# A Nanobody Against an ACR Family Protein from Bacteria, Swap by Swap

The target is an ACR family protein from Bacteria, possibly one domain of a longer chain.

Target sequence: MLCGYVYSDAKEVCIKEACVEAEIASTDLEKQQGLMERETLAQDGGMLFVFEEEKVRTFWMKNMRFPLDIIWVDADKRIVDIHENVPPCHGSCPANICEFPVKFVLEVNSGFVERNKIQVGDTLEF

Starting nanobody, numbered straight along the chain: QVQLVETGGGLVQPGGSLRLSCTASGFTIKDFLMTWYRQAPGKQRELVAVISDNGSTTNYTDSVRGRFTISRDNTKNMVYLQMNSLKPEDTAVYYCNVGVGDSWGQGTQVTVSS

Every structure and every binding effect described here is computed, not measured, and may turn out to be wrong.

1. Here the pair valine 50 to glycine and aspartate 102 to glutamate is examined in the starting nanobody, which serves as the first working design (the best so far). Binding to the target is predicted to be diminished by it. Residue 50 lies in CDR2 and residue 102 in CDR3. Neither the old nor the new binder settles into a trustworthy predicted position on the target, so no contact can be credited or blamed. Glycine removes valine's side chain, while glutamate keeps aspartate's charge on a longer arm. The working design stays as it was.

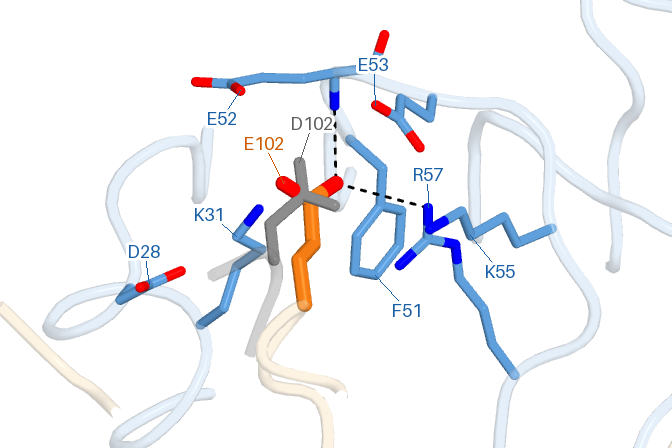
Close-up of aspartate 102 to glutamate, with the old side chain in gray, the new one in orange and target residues including Asp28, Lys31, Glu52 and Arg57 in blue. Dashes in these pictures mark polar contacts in a single prediction; a bond that most other predictions lack is treated as absent in the text.

2. Leucine 33 to isoleucine and aspartate 53 to glutamate, when placed together in the working design, are predicted to shift binding to the target unfavorably. Residue 33 is in CDR1 and residue 53 in CDR2. Both swaps are conservative: one hydrophobic side chain replaces another, and one acid replaces another. The interface still cannot be placed reliably, before or after, so the contacts offer no explanation. Neither swap is kept.

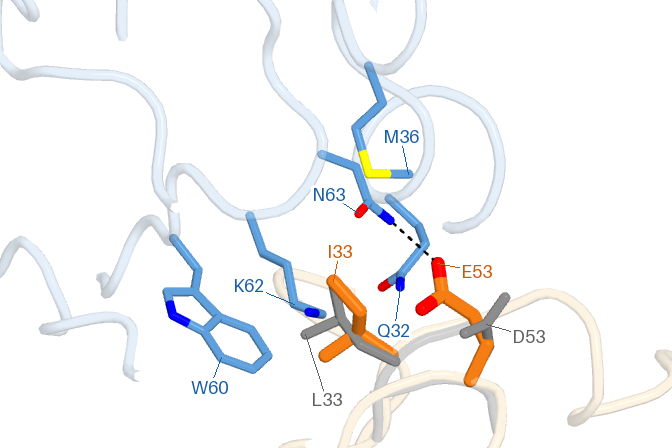
Close-up of leucine 33 to isoleucine and aspartate 53 to glutamate, the old binder laid onto the new pose, with the target's Gln32, Met36, Trp60, Lys62 and Asn63.

3. The next mutant carries glycine 99 to tyrosine and aspartate 102 to tyrosine, both in CDR3. The model says this pair weakens the interface with the target. Two large aromatic rings enter the loop, and the negative charge at 102 disappears. Because neither version has a dependable predicted pose, it is unclear which change matters, or what either ring would meet on the target. The working design is unchanged.

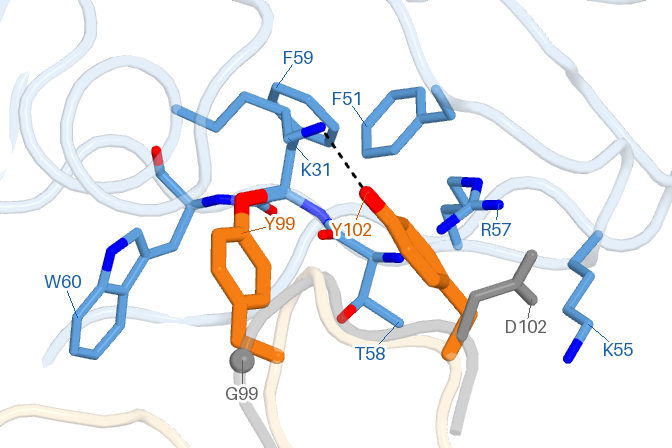
Close-up of glycine 99 to tyrosine and aspartate 102 to tyrosine, the old binder laid onto the new pose, with target residues including Lys31, Phe51, Arg57, Phe59 and Trp60.

4. For the variant with aspartate 53 to tyrosine in CDR2 and glycine 99 to phenylalanine in CDR3, predicted affinity for the target falls relative to the working design. An acid gives way to an aromatic side chain at 53, and a residue with no side chain gives way to a bulky one at 99. Once more there is no reliable interface to read on either side of the comparison, so the cause stays open. Both swaps are dropped.

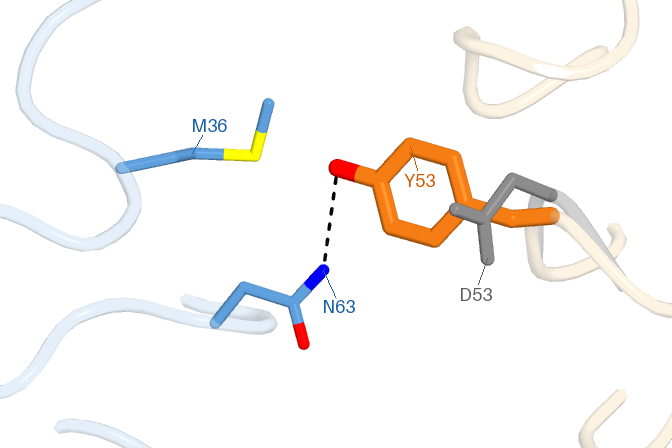
Close-up of aspartate 53 to tyrosine, the old binder laid onto the new pose, with the target's Met36 and Asn63.

5. Relative to the working design, threonine 57 to histidine in CDR2 plus glycine 101 to histidine in CDR3 makes the predicted interaction with the target much stronger. The interface now comes into focus. The side chain of His57 hydrogen-bonds to the backbone of the target's Ser92 and lies against Ser92, Cys93 and Pro94, in a loop. His101 rests on the target's Asp28 and hydrogen-bonds to Gln32, both on a helix. A likely reason is that histidine offers both a ring and polar atoms, more than threonine or glycine can. The two swaps arrive together, so their shares cannot be separated. Both are carried forward.

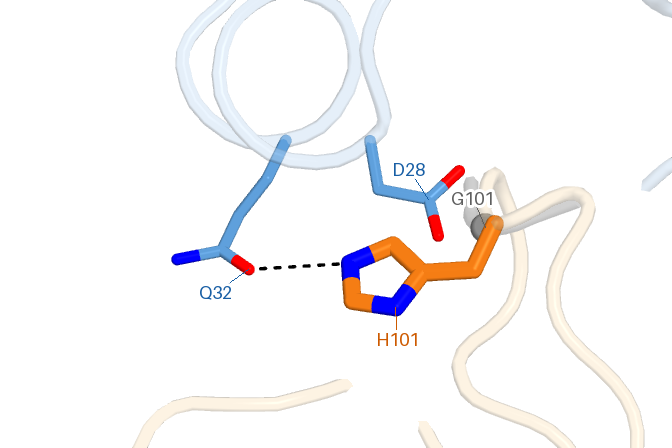
Close-up of glycine 101 to histidine, with the target's Asp28 and Gln32.

6. Phenylalanine 32 to tryptophan in CDR1 and serine 52 to leucine in CDR2, checked together in silico, look like a severe binder downgrade. In the working design, Phe32 lies against the target's Gln32, and Ser52 hydrogen-bonds to the target's Ser92. In the mutant the predicted placement is no longer trustworthy, so no new contacts can be listed. One plausible contributor is that leucine's side chain cannot form the hydrogen bond that serine makes. The working design keeps Phe32 and Ser52.

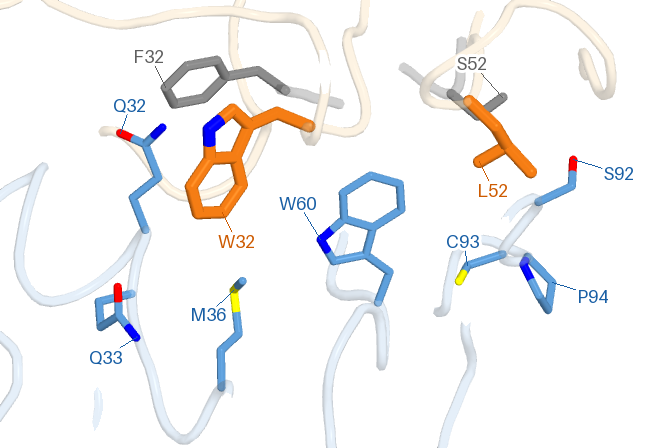
Close-up of phenylalanine 32 to tryptophan and serine 52 to leucine, with target residues including Gln32, Trp60, Ser92, Cys93 and Pro94.

7. Here four swaps are examined at once: leucine 33 to phenylalanine in CDR1, then aspartate 53 to glutamate, histidine 57 to tyrosine and asparagine 59 to valine in CDR2. Binding to the target is predicted to be greatly diminished by them. Before the change, Leu33 sits against the target's Trp60 and Ala95. Asp53 touches Trp60, forms a salt bridge with Lys62 and hydrogen-bonds to Ser92. His57 holds the Ser92 to Pro94 stretch, and Asn59 touches Ile97. Afterwards no dependable interface remains. Perhaps the larger phenylalanine and glutamate fit poorly where leucine and aspartate sat, but four simultaneous changes cannot be untangled. None is kept.

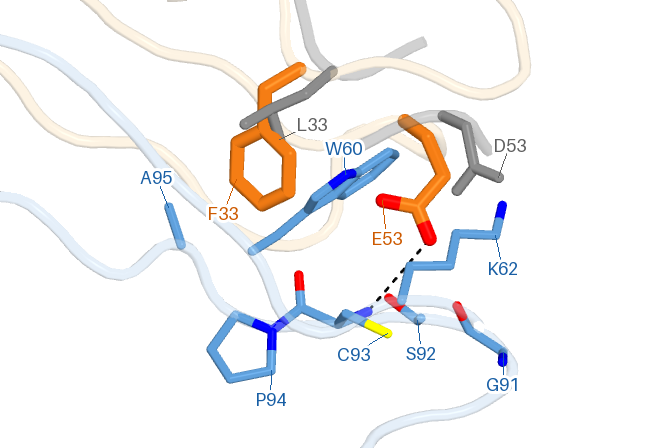
Close-up of leucine 33 to phenylalanine and aspartate 53 to glutamate, with target residues including Trp60, Lys62, Ser92, Pro94 and Ala95.

8. Histidine 57 to valine in CDR2 and valine 100 to phenylalanine in CDR3, when placed in the working design, are predicted to shift binding to the target unfavorably. This time the mutant's interface can be read. Val57 touches only the target's Pro94, and the hydrogen bond to the backbone of Ser92 is gone. Phe100 keeps Val100's contacts with the target's Lys31, Gln32 and Phe59 and adds Phe51. Elsewhere, the binder's Tyr37 leaves Lys55, Leu47 leaves Thr58, and Asp53 loses its hydrogen bond to Ser92. The likeliest weakness is at 57, since valine's side chain cannot hydrogen-bond. The pair is set aside.

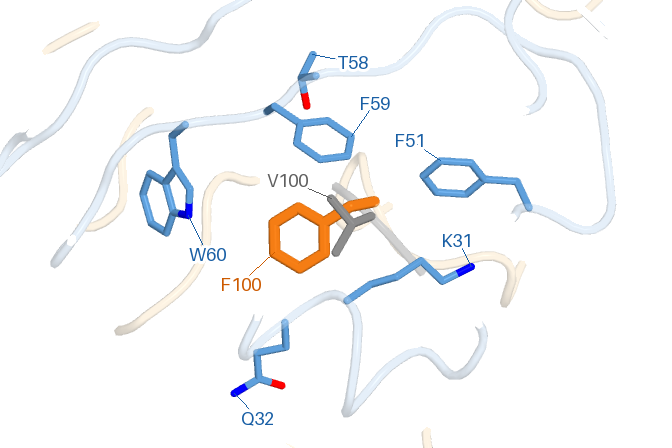
Close-up of valine 100 to phenylalanine, with target residues including Lys31, Gln32, Phe51, Phe59 and Trp60.

9. The next mutant combines leucine 33 to isoleucine in CDR1 with asparagine 97 to glutamine, valine 100 to aspartate and histidine 101 to lysine in CDR3. The model says this set badly weakens the interface with the target. At stake are Leu33 against the target's Trp60 and Ala95, a faint touch of Asn97 on Lys55, Val100 against Lys31, Gln32 and Phe59, and His101 with Asp28 and Gln32. The mutant has no reliable pose. Aspartate at 100 may be one problem, as it puts a charge where a hydrophobic side chain met Phe59. The working design stands.

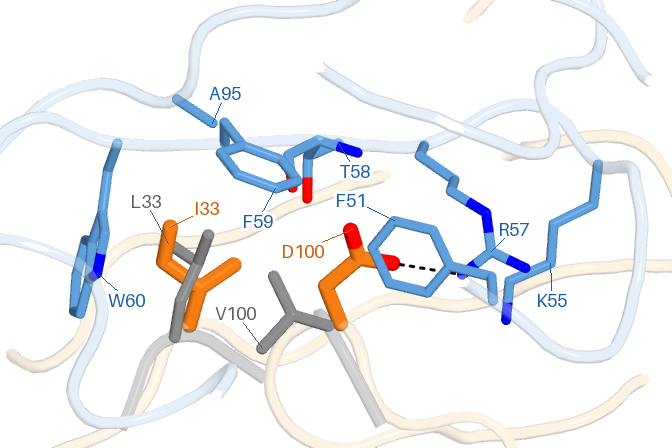
Close-up of leucine 33 to isoleucine and valine 100 to aspartate, with target residues including Lys55, Thr58, Phe59, Trp60 and Ala95.

10. For the variant with valine 50 to arginine and aspartate 53 to tyrosine, both in CDR2, predicted affinity for the target falls sharply relative to the working design. Val50 had been touching the target's Ala95, a small hydrophobic residue. Asp53 had been in contact with Trp60, in a salt bridge with Lys62 and hydrogen-bonded to Ser92. The mutant's placement is not trustworthy. Tyrosine carries no negative charge to pair with Lys62, which may account for part of the loss; arginine's share is unknown. Neither swap is carried forward.

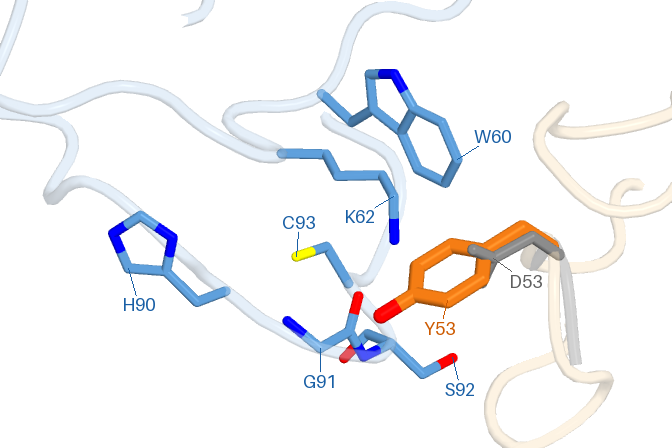
Close-up of aspartate 53 to tyrosine, the variant laid onto the earlier design's pose, with target residues including Trp60, Lys62, Ser92 and Cys93.

11. Relative to the working design, phenylalanine 32 to lysine in CDR1 plus glycine 99 to alanine in CDR3 makes the predicted interaction with the target much stronger. The contacts do not show why. Lys32 lies against the target's Gln32, just as Phe32 did. Ala99 grazes Gln32 and Thr58, where Gly99 grazed only Thr58. Meanwhile some contacts vanish: the salt bridge from the binder's Arg45 to Glu53, Leu47 against Ile97, and the hydrogen bond from Asp53 to Ser92. The gain is large on paper but unexplained, and it belongs to the pair. Both swaps join the working design.

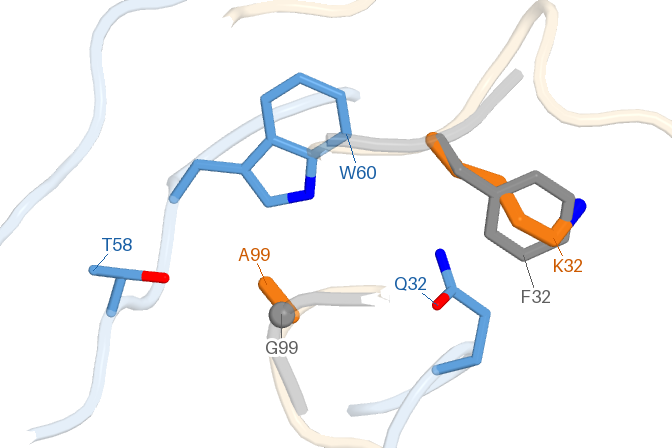
Close-up of phenylalanine 32 to lysine and glycine 99 to alanine, with the target's Gln32, Thr58 and Trp60.

12. Asparagine 54 to tyrosine in CDR2 and aspartate 102 to glutamate in CDR3, checked in silico, look like a binder downgrade. Asn54 hydrogen-bonds to the target's Ser92; Tyr54 finds no lasting partner. Glu102 behaves much like Asp102. It keeps the salt bridges with the target's Lys31 and Arg57, the contacts with Phe51 and Glu52, and the hydrogen bonds involving Asp28 and the backbone of Glu52, and it adds one to the backbone of Glu53. It also sits near Glu53, an unfavorable pairing of like charges, as Asp102 does near Asp28 and Glu52. The binder's Leu47 gains Ile97. The lost hydrogen bond at 54 is the clearest candidate cause. The working design is unchanged.

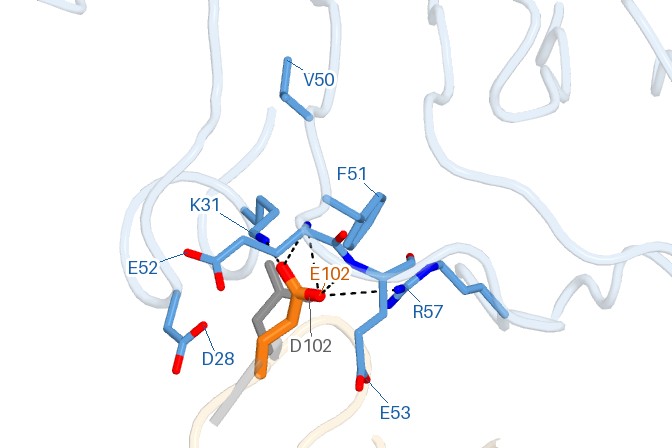
Close-up of aspartate 102 to glutamate, with target residues including Asp28, Lys31, Phe51, Glu53 and Arg57.

13. Here aspartate 31 to asparagine in CDR1 and valine 98 to leucine in CDR3 are examined. Binding to the target is predicted to be greatly diminished by them. Yet the visible changes are small. Asp31 only grazes the target's Gln32, Trp60 and Lys62, and Asn31 still grazes the last two. Residue 98 brushes Gln32 in either form. The binder's Arg45 even gains a salt bridge with Glu53, while Ser103 loses a backbone hydrogen bond to Asp28. Losing a negative charge near Lys62 might contribute, but these contacts do not account for so large a drop. Both swaps are discarded.

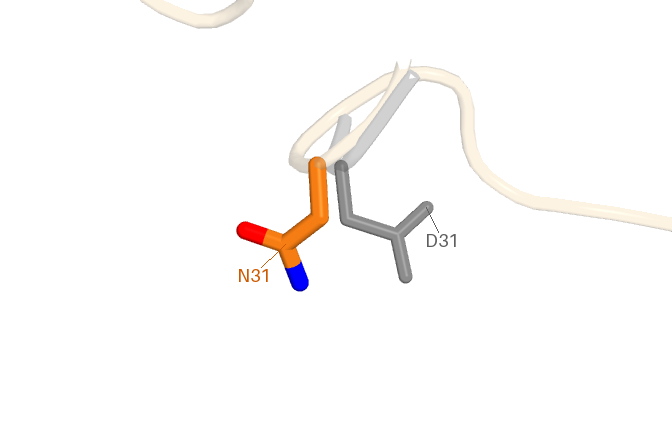
Close-up of aspartate 31 to asparagine, with no target residue close enough to be drawn.

14. Valine 50 to proline, asparagine 54 to aspartate and serine 56 to isoleucine in CDR2, with valine 100 to phenylalanine in CDR3, when placed in the working design, are predicted to shift binding to the target favorably. Pro50 stays against the target's Ala95 and trades Thr58 for Ile97. Asp54 keeps the hydrogen bond to Ser92 and adds closer contact with it. Ile56 loses a hydrogen bond to Ser92 and merely grazes it. Phe100 gives up Phe51 but keeps Lys31 and Phe59 and gains Gln32, Phe49 and Trp60. Thr35 now hydrogen-bonds to the target's Thr58, while Asp102 loses its salt bridge with Arg57. Phenylalanine's larger aromatic surface probably helps, though no single swap can claim the gain. All four are carried forward.

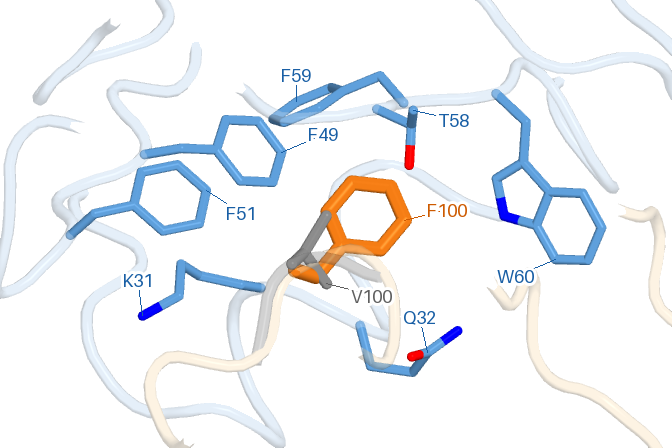
Close-up of valine 100 to phenylalanine, with target residues including Lys31, Gln32, Phe49, Phe59 and Trp60.

15. The next mutant has leucine 33 to phenylalanine in CDR1 and aspartate 54 to serine in CDR2. The model says this pair badly weakens the interface with the target. Leu33 had been nestled against the target's Thr58, Trp60 and Ala95, and Asp54 had been hydrogen-bonded to Ser92 and in contact with it. No trustworthy pose survives. Phenylalanine is bulkier than leucine and may not fit the same space, although the change at 54 could matter too. The working design keeps Leu33 and Asp54.

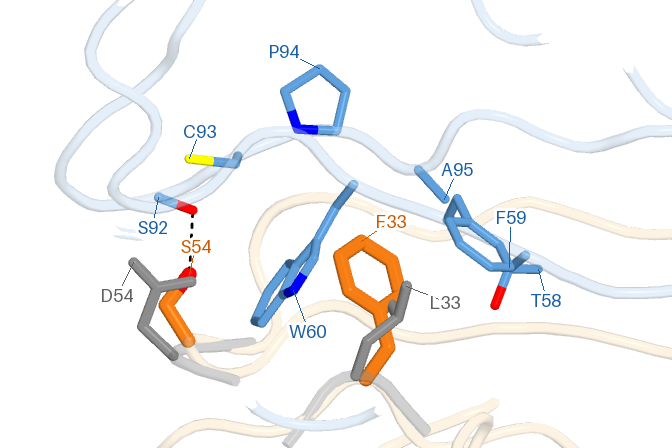
Close-up of leucine 33 to phenylalanine and aspartate 54 to serine, with target residues including Thr58, Trp60, Ser92 and Ala95.

16. For the variant with serine 52 to valine in CDR2 and aspartate 102 to glycine in CDR3, predicted affinity for the target falls steeply relative to the working design. Ser52 makes only light contact with the target's Ser92 and Cys93. Asp102 does far more: it forms a salt bridge with Lys31, touches Phe51 and Glu52, and its side chain hydrogen-bonds to the backbone of Glu52. The mutant has no dependable pose. Glycine has no side chain to do any of this, a reasonable but unisolated explanation. Neither swap is kept.

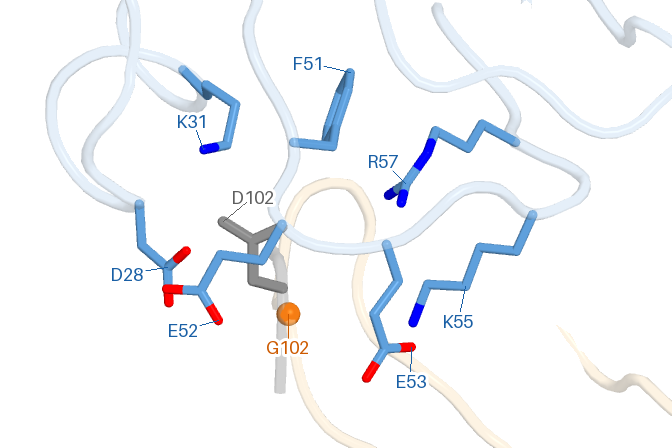
Close-up of aspartate 102 to glycine, with target residues including Asp28, Lys31, Phe51, Glu52 and Arg57.

17. Relative to the working design, the combination of leucine 33 to serine in CDR1, proline 50 to glutamine and histidine 57 to threonine in CDR2, and serine 103 to glutamate in CDR3 makes the predicted interaction with the target much weaker. Leu33 and Pro50 had covered the target's Thr58, Trp60, Ala95 and Ile97. His57 had gripped Ser92, Cys93 and Pro94, and Ser103 had brushed Asp28. The mutant's interface cannot be placed with confidence. Small, polar serine probably replaces leucine poorly beside Trp60, but the four effects are mixed. All four are dropped.

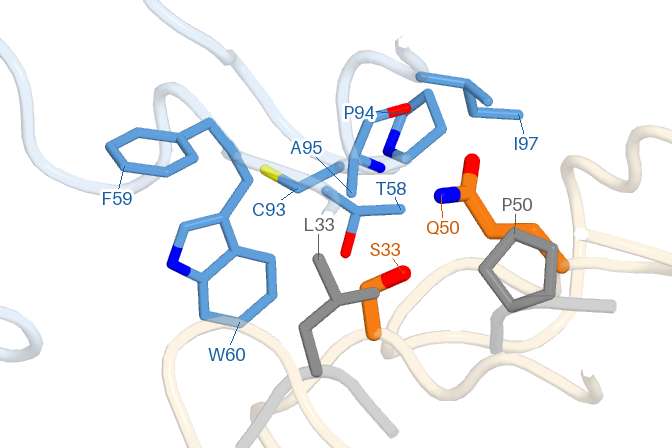
Close-up of leucine 33 to serine and proline 50 to glutamine, with target residues including Thr58, Trp60, Ala95 and Ile97.

The best design overall is therefore the one reached in paragraph 14, predicted to bind far better than the starting nanobody. It carries eight swaps: lysine 32, proline 50, aspartate 54, isoleucine 56, histidine 57, alanine 99, phenylalanine 100 and histidine 101.

Final nanobody sequence: QVQLVETGGGLVQPGGSLRLSCTASGFTIKDKLMTWYRQAPGKQRELVAPISDDGIHTNYTDSVRGRFTISRDNTKNMVYLQMNSLKPEDTAVYYCNVAFHDSWGQGTQVTVSS

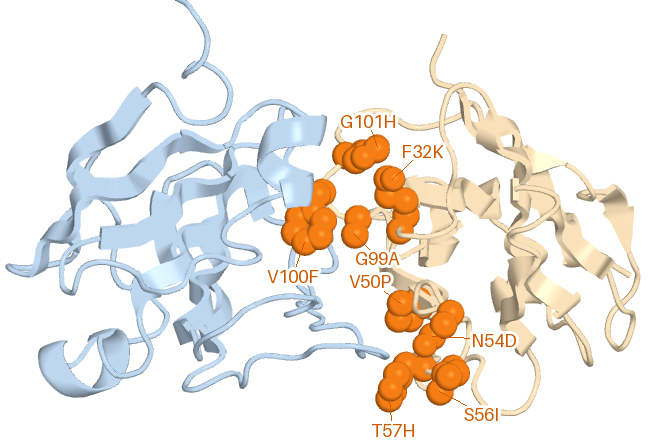
The whole final complex, target in pale blue and binder in pale orange, with the side chains that differ from the start as orange spheres.

What does this target want from a binder? The predictions favor hydrophobic side chains of the right size over its nonpolar patch. Leucine at binder position 33 covers the target's Thr58, Trp60 and Ala95; isoleucine, phenylalanine and serine there all appear in mutants that fare worse. Proline at 50 suits Ala95 and Ile97, whereas glycine, arginine and glutamine appear only in losing combinations. Phenylalanine at 100 reaches Phe49, Phe59 and Trp60, but it came with a gain once and a loss once, so its value depends on its company or remains uncertain.

Around that patch, the predictions favor well-placed polar and acidic groups. Aspartate at 53 pairs with the target's Lys62, and aspartate at 102 pairs with Lys31 despite lying near the acidic Asp28 and Glu52. No replacement at either position accompanies an improvement, not even glutamate. Histidine at 57 grips the Ser92 to Pro94 loop better than valine, tyrosine or threonine appear to. Aspartate at 54 also engages Ser92, and histidine at 101 meets Asp28. Lysine at 32 and alanine at 99 came with a large gain that the contacts leave unexplained.

The predictions advise against removing the acids at 53 and 102, putting a charge at 100 in place of a hydrophobic side chain, or resizing residue 33. Since every mutant here combined at least two swaps, each of these lessons is a strong hint at most, and single swaps would be the way to test them.